The target was a bacterial endonuclease, possibly a single domain of it. Its site combined helical surface, exposed strands and nearby loops, and the binder was an antibody Fv with a heavy chain (HC) and a light chain (LC).

Target sequence: MTGTVYLLHFDQPYRHARHYTGWTTNLGARLNEHATGHGARLLTVITEAGIGWRLARTWPGTRTRERRLKTQGGASRRCPLCGITPRHGVYQ

Starting Fv: VH: EVQLVESGGGLVQPGGSLRLSCAASGFTLSKYSIHWVRQAPGKGLEWVGALYASGTTTYNSNLKSRFTISRDTSKNTVYLQMNSLRAEDTAVYYCARSLLGWGNGILSYWGQGTLVTVSS VL: DIQMTQSPSSLSASVGDRVTITCRASESIYVLLSWYQQKPGKAPKLLIYNANILHSGVPSRFSGSGSGTDFTLTISSLQPEDFATYYCKQGYGLTFTFGQGTKVEIK

Predicted complex (target, then binder):
Amino acid sequence: MTGTVYLLHFDQPYRHARHYTGWTTNLGARLNEHATGHGARLLTVITEAGIGWRLARTWPGTRTRERRLKTQGGASRRCPLCGITPRHGVYQ
Amino acid sequence: EVQLVESGGGLVQPGGSLRLSCAASGFTLSKYSIHWVRQAPGKGLEWVGALYASGTTTYNSNLKSRFTISRDTSKNTVYLQMNSLRAEDTAVYYCARSLLGWGNGILSYWGQGTLVTVSS
Amino acid sequence: DIQMTQSPSSLSASVGDRVTITCRASESIYVLLSWYQQKPGKAPKLLIYNANILHSGVPSRFSGSGSGTDFTLTISSLQPEDFATYYCKQGYGLTFTFGQGTKVEIK
Repeated sequence: MTGTVYLLHFDQPYRHARHYTGWTTNLGARLNEHATGHGARLLTVITEAGIGWRLARTWPGTRTRERRLKTQGGASRRCPLCGITPRHGVYQ
Repeated sequence: EVQLVESGGGLVQPGGSLRLSCAASGFTLSKYSIHWVRQAPGKGLEWVGALYASGTTTYNSNLKSRFTISRDTSKNTVYLQMNSLRAEDTAVYYCARSLLGWGNGILSYWGQGTLVTVSS
Repeated sequence: DIQMTQSPSSLSASVGDRVTITCRASESIYVLLSWYQQKPGKAPKLLIYNANILHSGVPSRFSGSGSGTDFTLTISSLQPEDFATYYCKQGYGLTFTFGQGTKVEIK
């Protein structure tokens, strides 16, 4: 089933995690689920820790593409918010 | 019922300062972002800045040197401190609450606004 | 900053007409666009968020579409109460920005 692979960027690292990769057939609704605590547990945990997140990037694809991107690692290299020198304002 | 009430607007001279208040009821500030949006007479909407549940603030690039957003969670109130005011800051100032918690800036609840006039 | 350009700036239409308003972002905002309605003397009201999700209580004649840089608000059958100015707002960037607005006049 073709849908959307998406990358979320955390405003600060939580332990070793700075990103979340997911897959969905409805990106808007899935982002709402994450934001309301009805999505991934990691996003609930970082939100409770006071760490914000935002959508960094999407790709078209299936769950197979999502799994390949997770297995490859290197989310920072694919993230337009990480691939630059950290700059001010957003991460205060 | 979610309500937002702005206050503190009025007439102020150029170079002066003014602090606006946004009193919130029906929800806690610790779970939602609060945004300030302004509208000059006859003009469109301009986002001023936000205070997120974490306490983090973000600002319109052109205003960040003069405007500061803060909160008092015990009073369930958000403030906009405006310094070095100019004639172009004349506007109705709205506070608005996000629909969802952290991060998405979807502005579902709005106050009625408070007018700030900067004139000599 | 991400610039949001609306078109048209204003339009006149009759009750029952289909009205289309477009919003273009200077760079991809994915689906992170919301639409607002503002009547004279009133605060704005949220209509649509995440490009195509209708906010609670908004009539079904309103719909949104688009992703990336190009977005559309459609009113399928214009009603007298739809006389207002409409704004888009991006929610992706480091700072948020509104479009300049589209004034809808009803004859």

Numbering is sequential along each chain, so it differs from standard antibody schemes. On the target, the site centred on the helical face from L27 to T36, the helix end and loop at T47 to G52, and the strand residues W53 to T58.

Every structure and outcome here was computed, with a model rating each predicted interface, and nothing was measured. Each mutant was compared with its parent, the best design up to that point.

HC K31R, in CDR-H1, was predicted to be harmless, with no real gain. The lysine had no consistent partner, and the arginine only grazed target T47 and E48. One long cation apparently served as well as the other, and the parent was kept.

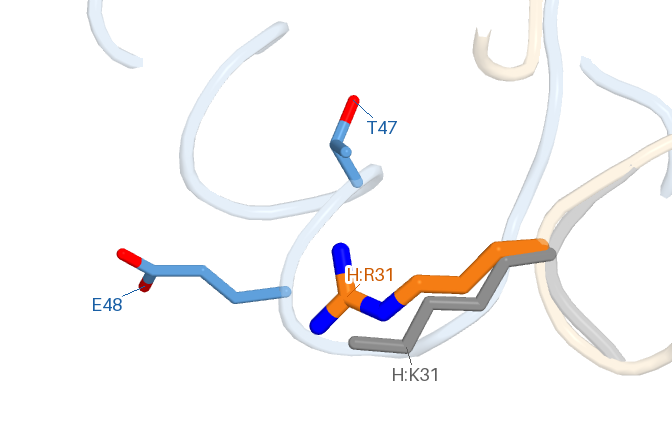
HC K31R near target T47 and E48, with the old binder overlaid on the new pose, the old side chain gray, the new one orange and the target blue. Throughout, dashed lines are the polar contacts of just the one model drawn; some don't hold up in repeat predictions, and the text doesn't count them.

HC L100H, in CDR-H3, ranked better and became the parent. Both side chains lay against target A35 and T36. A flat, partly polar ring may suit a surface bearing a threonine hydroxyl, but the unchanged contacts did not explain the gain.

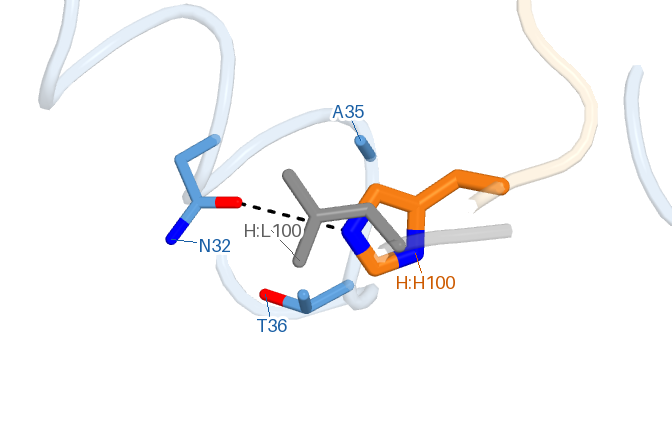
HC L100H with target N32, A35 and T36.

With HC A53G, in CDR-H2, the modelled interface improved, and the replacement was carried forward. Losing the methyl group loosened the contact with target G50, while LC I53 came to rest against target N32. The glycine may have let the Fv settle more comfortably on the helix.

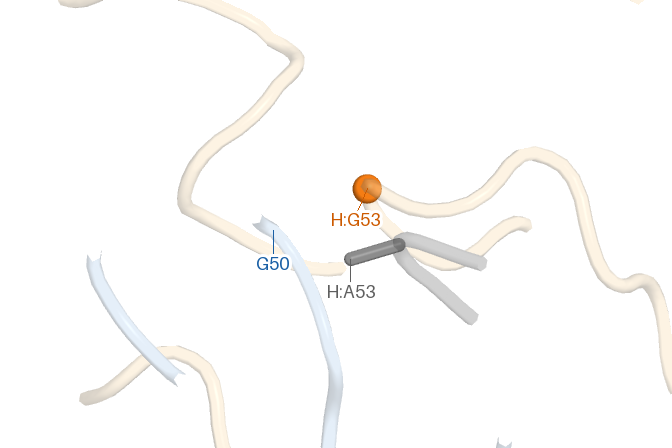
HC A53G beside target G50.

HC W102V/LC E27L/LC I53W/LC G93V scored far below the parent and was dropped. In CDR-H3, the tryptophan had covered target L31, A35 and W53, whereas valine reached only W53. In CDR-L2, the bulky LC W53 traded target N32 for N26 and A29. LC position 27 made no lasting contact either way, and LC V93 lost a faint one with target R54. The pose moved, and LC V31 and LC N50 lost contacts with target L27 and G28. A disturbed grip on the helix was a plausible cause, though no single replacement could be blamed.

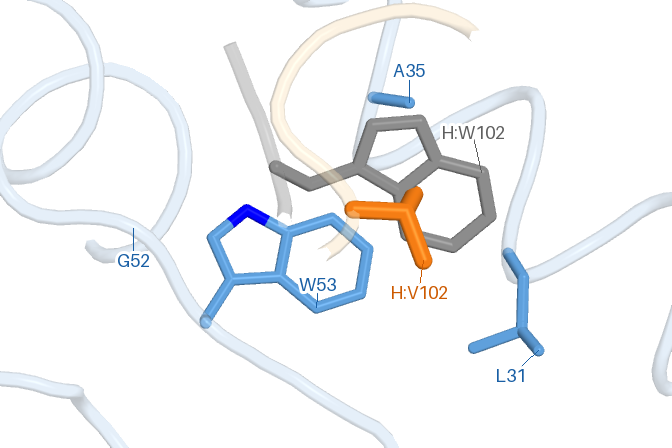
HC W102V with target L31, A35, G52 and W53.

HC K31R/HC S54T/HC G101E/LC L94Q was expected to be a much weaker binder and was discarded. The model could not place it reliably, so its contacts were unknown. In the parent, HC S54 in CDR-H2 hydrogen-bonded to target D11 and the G50 backbone, HC G101 sat near target G52, and LC L94 in CDR-L3 leaned on target R54. Added bulk or polarity at those spots may have interfered, since HC K31R alone had been harmless earlier.

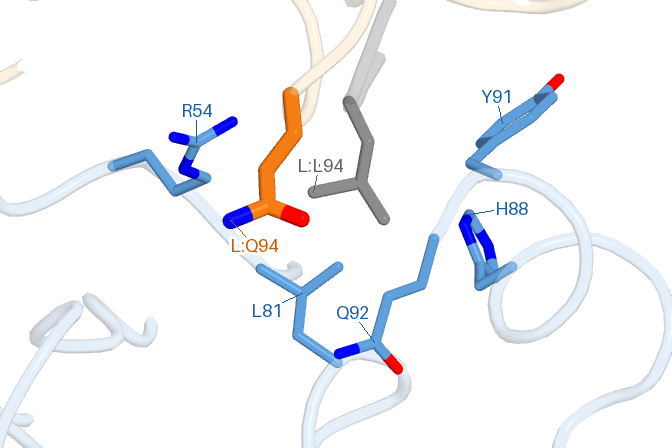
LC L94Q overlaid on the parent's pose, with target R54, L81, H88, Y91 and Q92.

HC S54H/HC W102K ranked far worse and was not kept. The histidine gave up the serine's hydrogen bonds for new ones to target H9 and the D11 backbone. The lysine bonded to the target A35 backbone but lacked the tryptophan's hydrophobic coverage. The Fv shifted and LC I53 left target N32, so the new polar contacts apparently did not make up for the old fit.

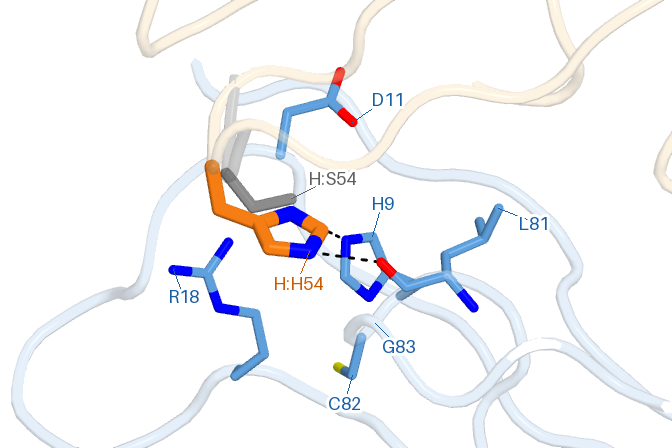
HC S54H with target H9, D11, R18, L81, C82 and G83, the old binder overlaid on the new pose.

HC W102G/LC L94R was predicted to be harmful, and the parent stayed. Glycine kept only a trace of contact with target W53. The arginine left target R54 to lie against I84 and bond to the P80 backbone. Lost packing or a positive charge introduced near target R54 could have been responsible.

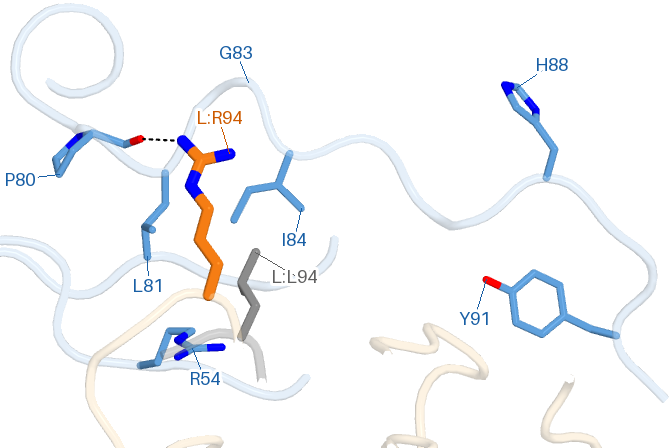
LC L94R with target R54, P80, L81, G83, I84, H88 and Y91.

The modelled interface deteriorated sharply with HC Y52D/HC G103E/LC Y92L/LC L94P, which was set aside. The aspartate in CDR-H2 sat close to target D11, where like charges would be expected to repel. HC E103 kept the glycine's backbone bond to target W53 and added packing. In CDR-L3, leucine could not keep the tyrosine's hydrogen bond to the target A56 backbone, and proline only brushed target R54 and L81. The pose moved, and HC H100 lost target A35. Charge repulsion was one suspect among several.

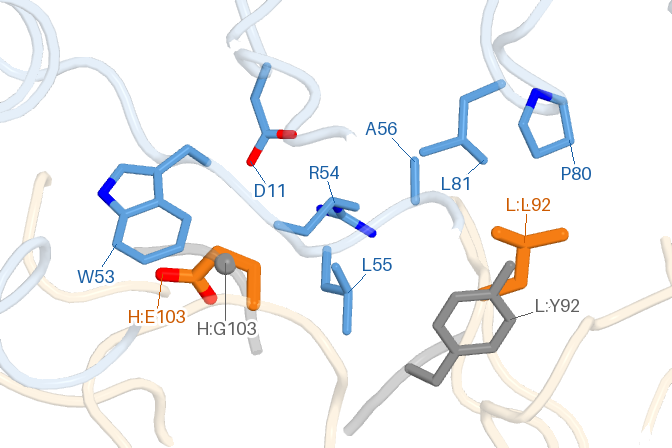
LC Y92L and HC G103E with target D11, W53, R54, L55, A56, P80 and L81.

LC I53T scored far below the parent and was rejected. Isoleucine had rested on target N32, whereas the smaller, more polar threonine found no stable partner. HC N104 gained a bond to the target L55 backbone, to no net benefit. The result suggested that nonpolar reach mattered here, although one lost contact hardly explained so large a drop.

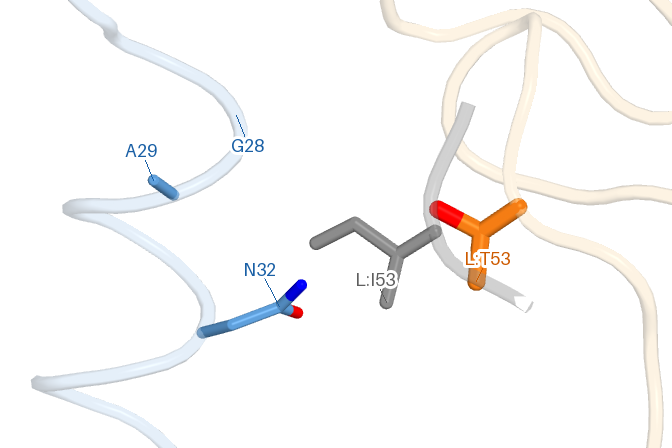
LC I53T with target G28, A29 and N32.

HC W102G/LC Y30T was expected to be a stronger binder and became the parent. Glycine again gave up nearly all of the tryptophan's contacts. In CDR-L1, threonine kept target L55 but let go of T58, while LC Y92 gained packing on L55. Removing two large rings may have allowed a closer fit along the strand. Neither replacement was isolated, but the tryptophan was evidently dispensable in this combination.

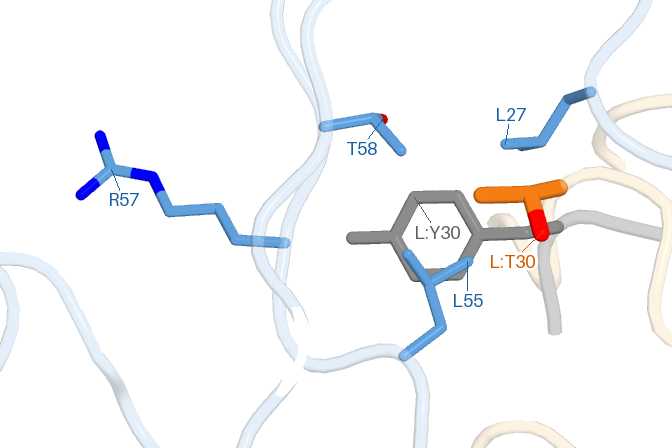
LC Y30T with target L27, L55, R57 and T58.

HC G53I/HC S54R/LC G91S/LC L94I ranked far worse and was abandoned. In CDR-H2, isoleucine only skimmed target T36, and arginine lost the serine's bonds to target D11 and G50. LC position 91 remained marginal, while LC I94 lost the leucine's contacts, by then with target L81 and I84. The pose changed, and LC T30 and LC Y92 lost contacts with the strand. The larger CDR-H2 side chains may have pushed the Fv out of place.

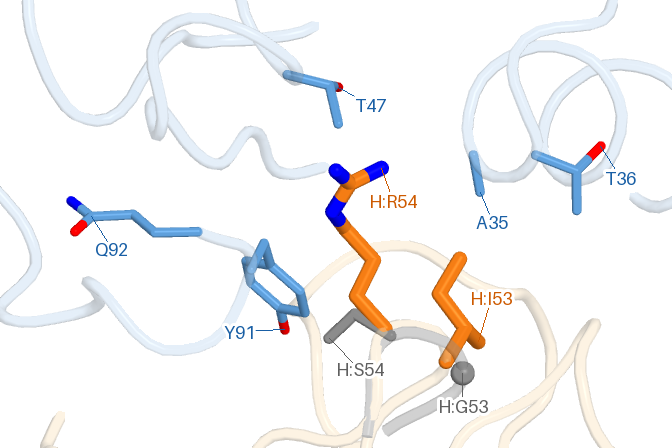
HC S54R and HC G53I with target A35, T36, T47, Y91 and Q92, the old binder overlaid on the new pose.

HC K31R/HC T57N/HC G101L/LC Y92W was predicted to be helpful, and all four replacements were carried forward. HC R31 and HC L101 both settled against target G50, whose lack of a side chain allows close approach. LC W92 spread across target L55, R57 and T58, where tyrosine had covered only L55. Hydrogen bonds were lost at HC positions 31, 54 and 57 and LC position 92. Broader packing seemed to outweigh them, though the credit could not be divided.

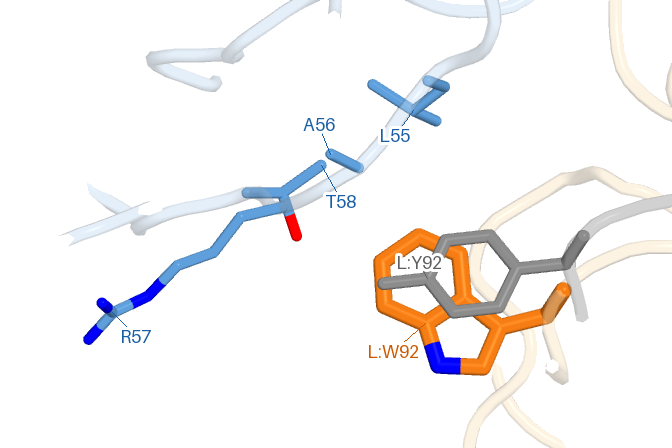
LC Y92W with target L55, A56, R57 and T58.

LC Y49L, in the framework beside CDR-L2, scored below the parent and was dropped. Tyrosine had both lain against target N32 and hydrogen-bonded to it, while leucine scarcely reached it. The pose shifted, separating HC H100 from target T36 and HC N104 from target L55. Either the ring or its hydroxyl might have been steadying the Fv.

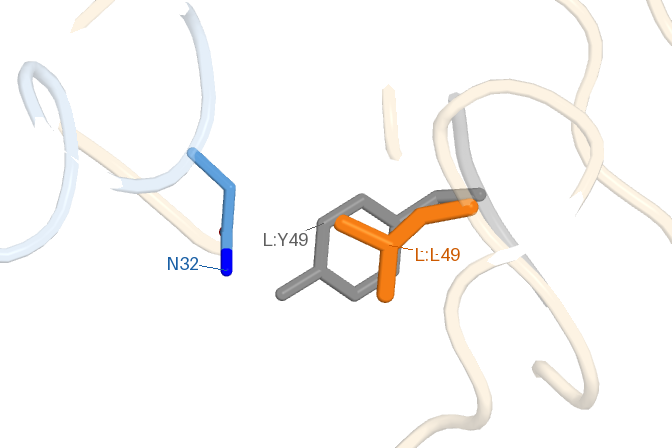
LC Y49L beside target N32.

HC H100L/LC T30V/LC V31L/LC Y49H was expected to be a far weaker binder, so the parent remained. HC L100 held target A35 but lost T36. LC V30 made only glancing contacts, and LC L31 extended from target L27 to G28. The smaller, more polar ring of LC H49 lost target N32, as did LC I53, and LC N50 came off target G28. CDR-L3 gained contacts, but these apparently could not offset the weakened hold on the helix.

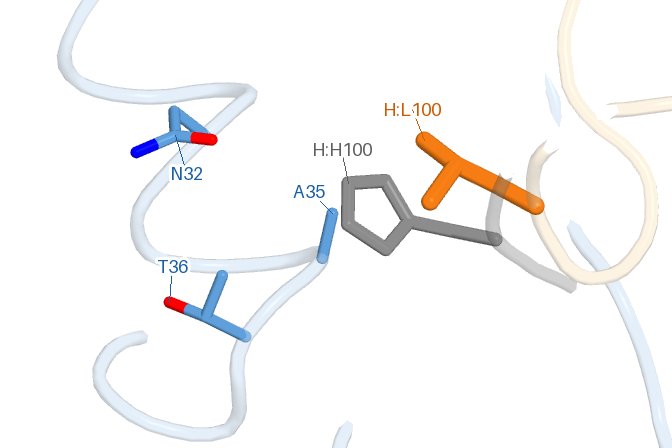
HC H100L with target N32, A35 and T36.

LC Y49F ranked level with the parent, which was retained. Phenylalanine still lay against target N32 but could not form the hydrogen bond. Taken with the leucine result, this suggested that the six-membered aromatic ring mattered more than the hydroxyl.

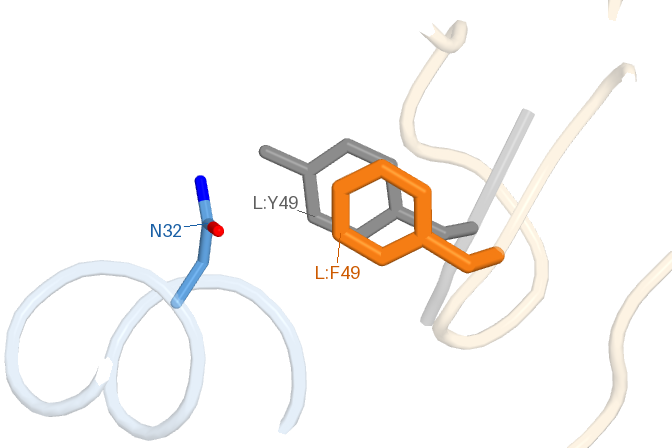
LC Y49F beside target N32.

The best design overall carried HC K31R/A53G/T57N/L100H/G101L/W102G and LC Y30T/Y92W. It ranked far better than the start, and its interface was predicted with confidence.

Final Fv: VH: EVQLVESGGGLVQPGGSLRLSCAASGFTLSRYSIHWVRQAPGKGLEWVGALYGSGTNTYNSNLKSRFTISRDTSKNTVYLQMNSLRAEDTAVYYCARSLHLGGNGILSYWGQGTLVTVSS VL: DIQMTQSPSSLSASVGDRVTITCRASESITVLLSWYQQKPGKAPKLLIYNANILHSGVPSRFSGSGSGTDFTLTISSLQPEDFATYYCKQGWGLTFTFGQGTKVEIK

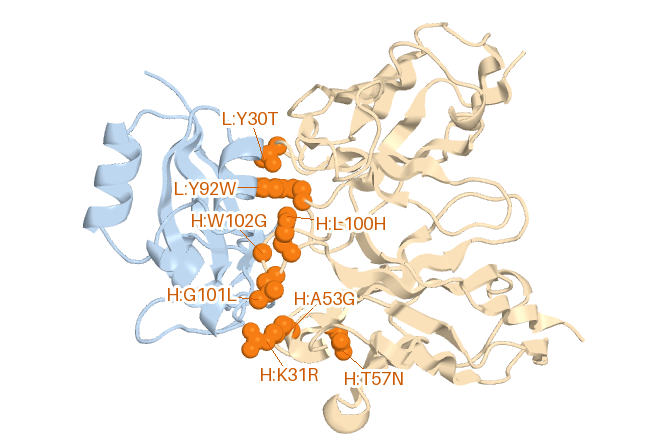
The final complex, with the target pale blue, the binder pale orange and the side chains that differ from the start as orange spheres.

The predictions favored a binder that held the helix and the strand together. On the helix, target N32 was best served by tyrosine or phenylalanine at LC 49 and isoleucine at LC 53. LC V31 and LC N50 covered target L27 and G28, and histidine was preferred to leucine at HC 100, against target A35 and T36.

Along the strand, the best model had backbone hydrogen bonds from HC G103 and HC N104 to target W53 and L55, with LC L32, a compact LC T30 and a broad LC W92 providing the packing. Near target G50 and D11, it paired HC R31 and HC L101 with small residues at HC 53 and 54.

The predictions disfavored threonine at LC 53 and leucine at LC 49. Less certainly, because they appeared only in combinations, they also argued against bulk at HC 53 and 54, an acidic residue next to target D11, and replacing LC L94.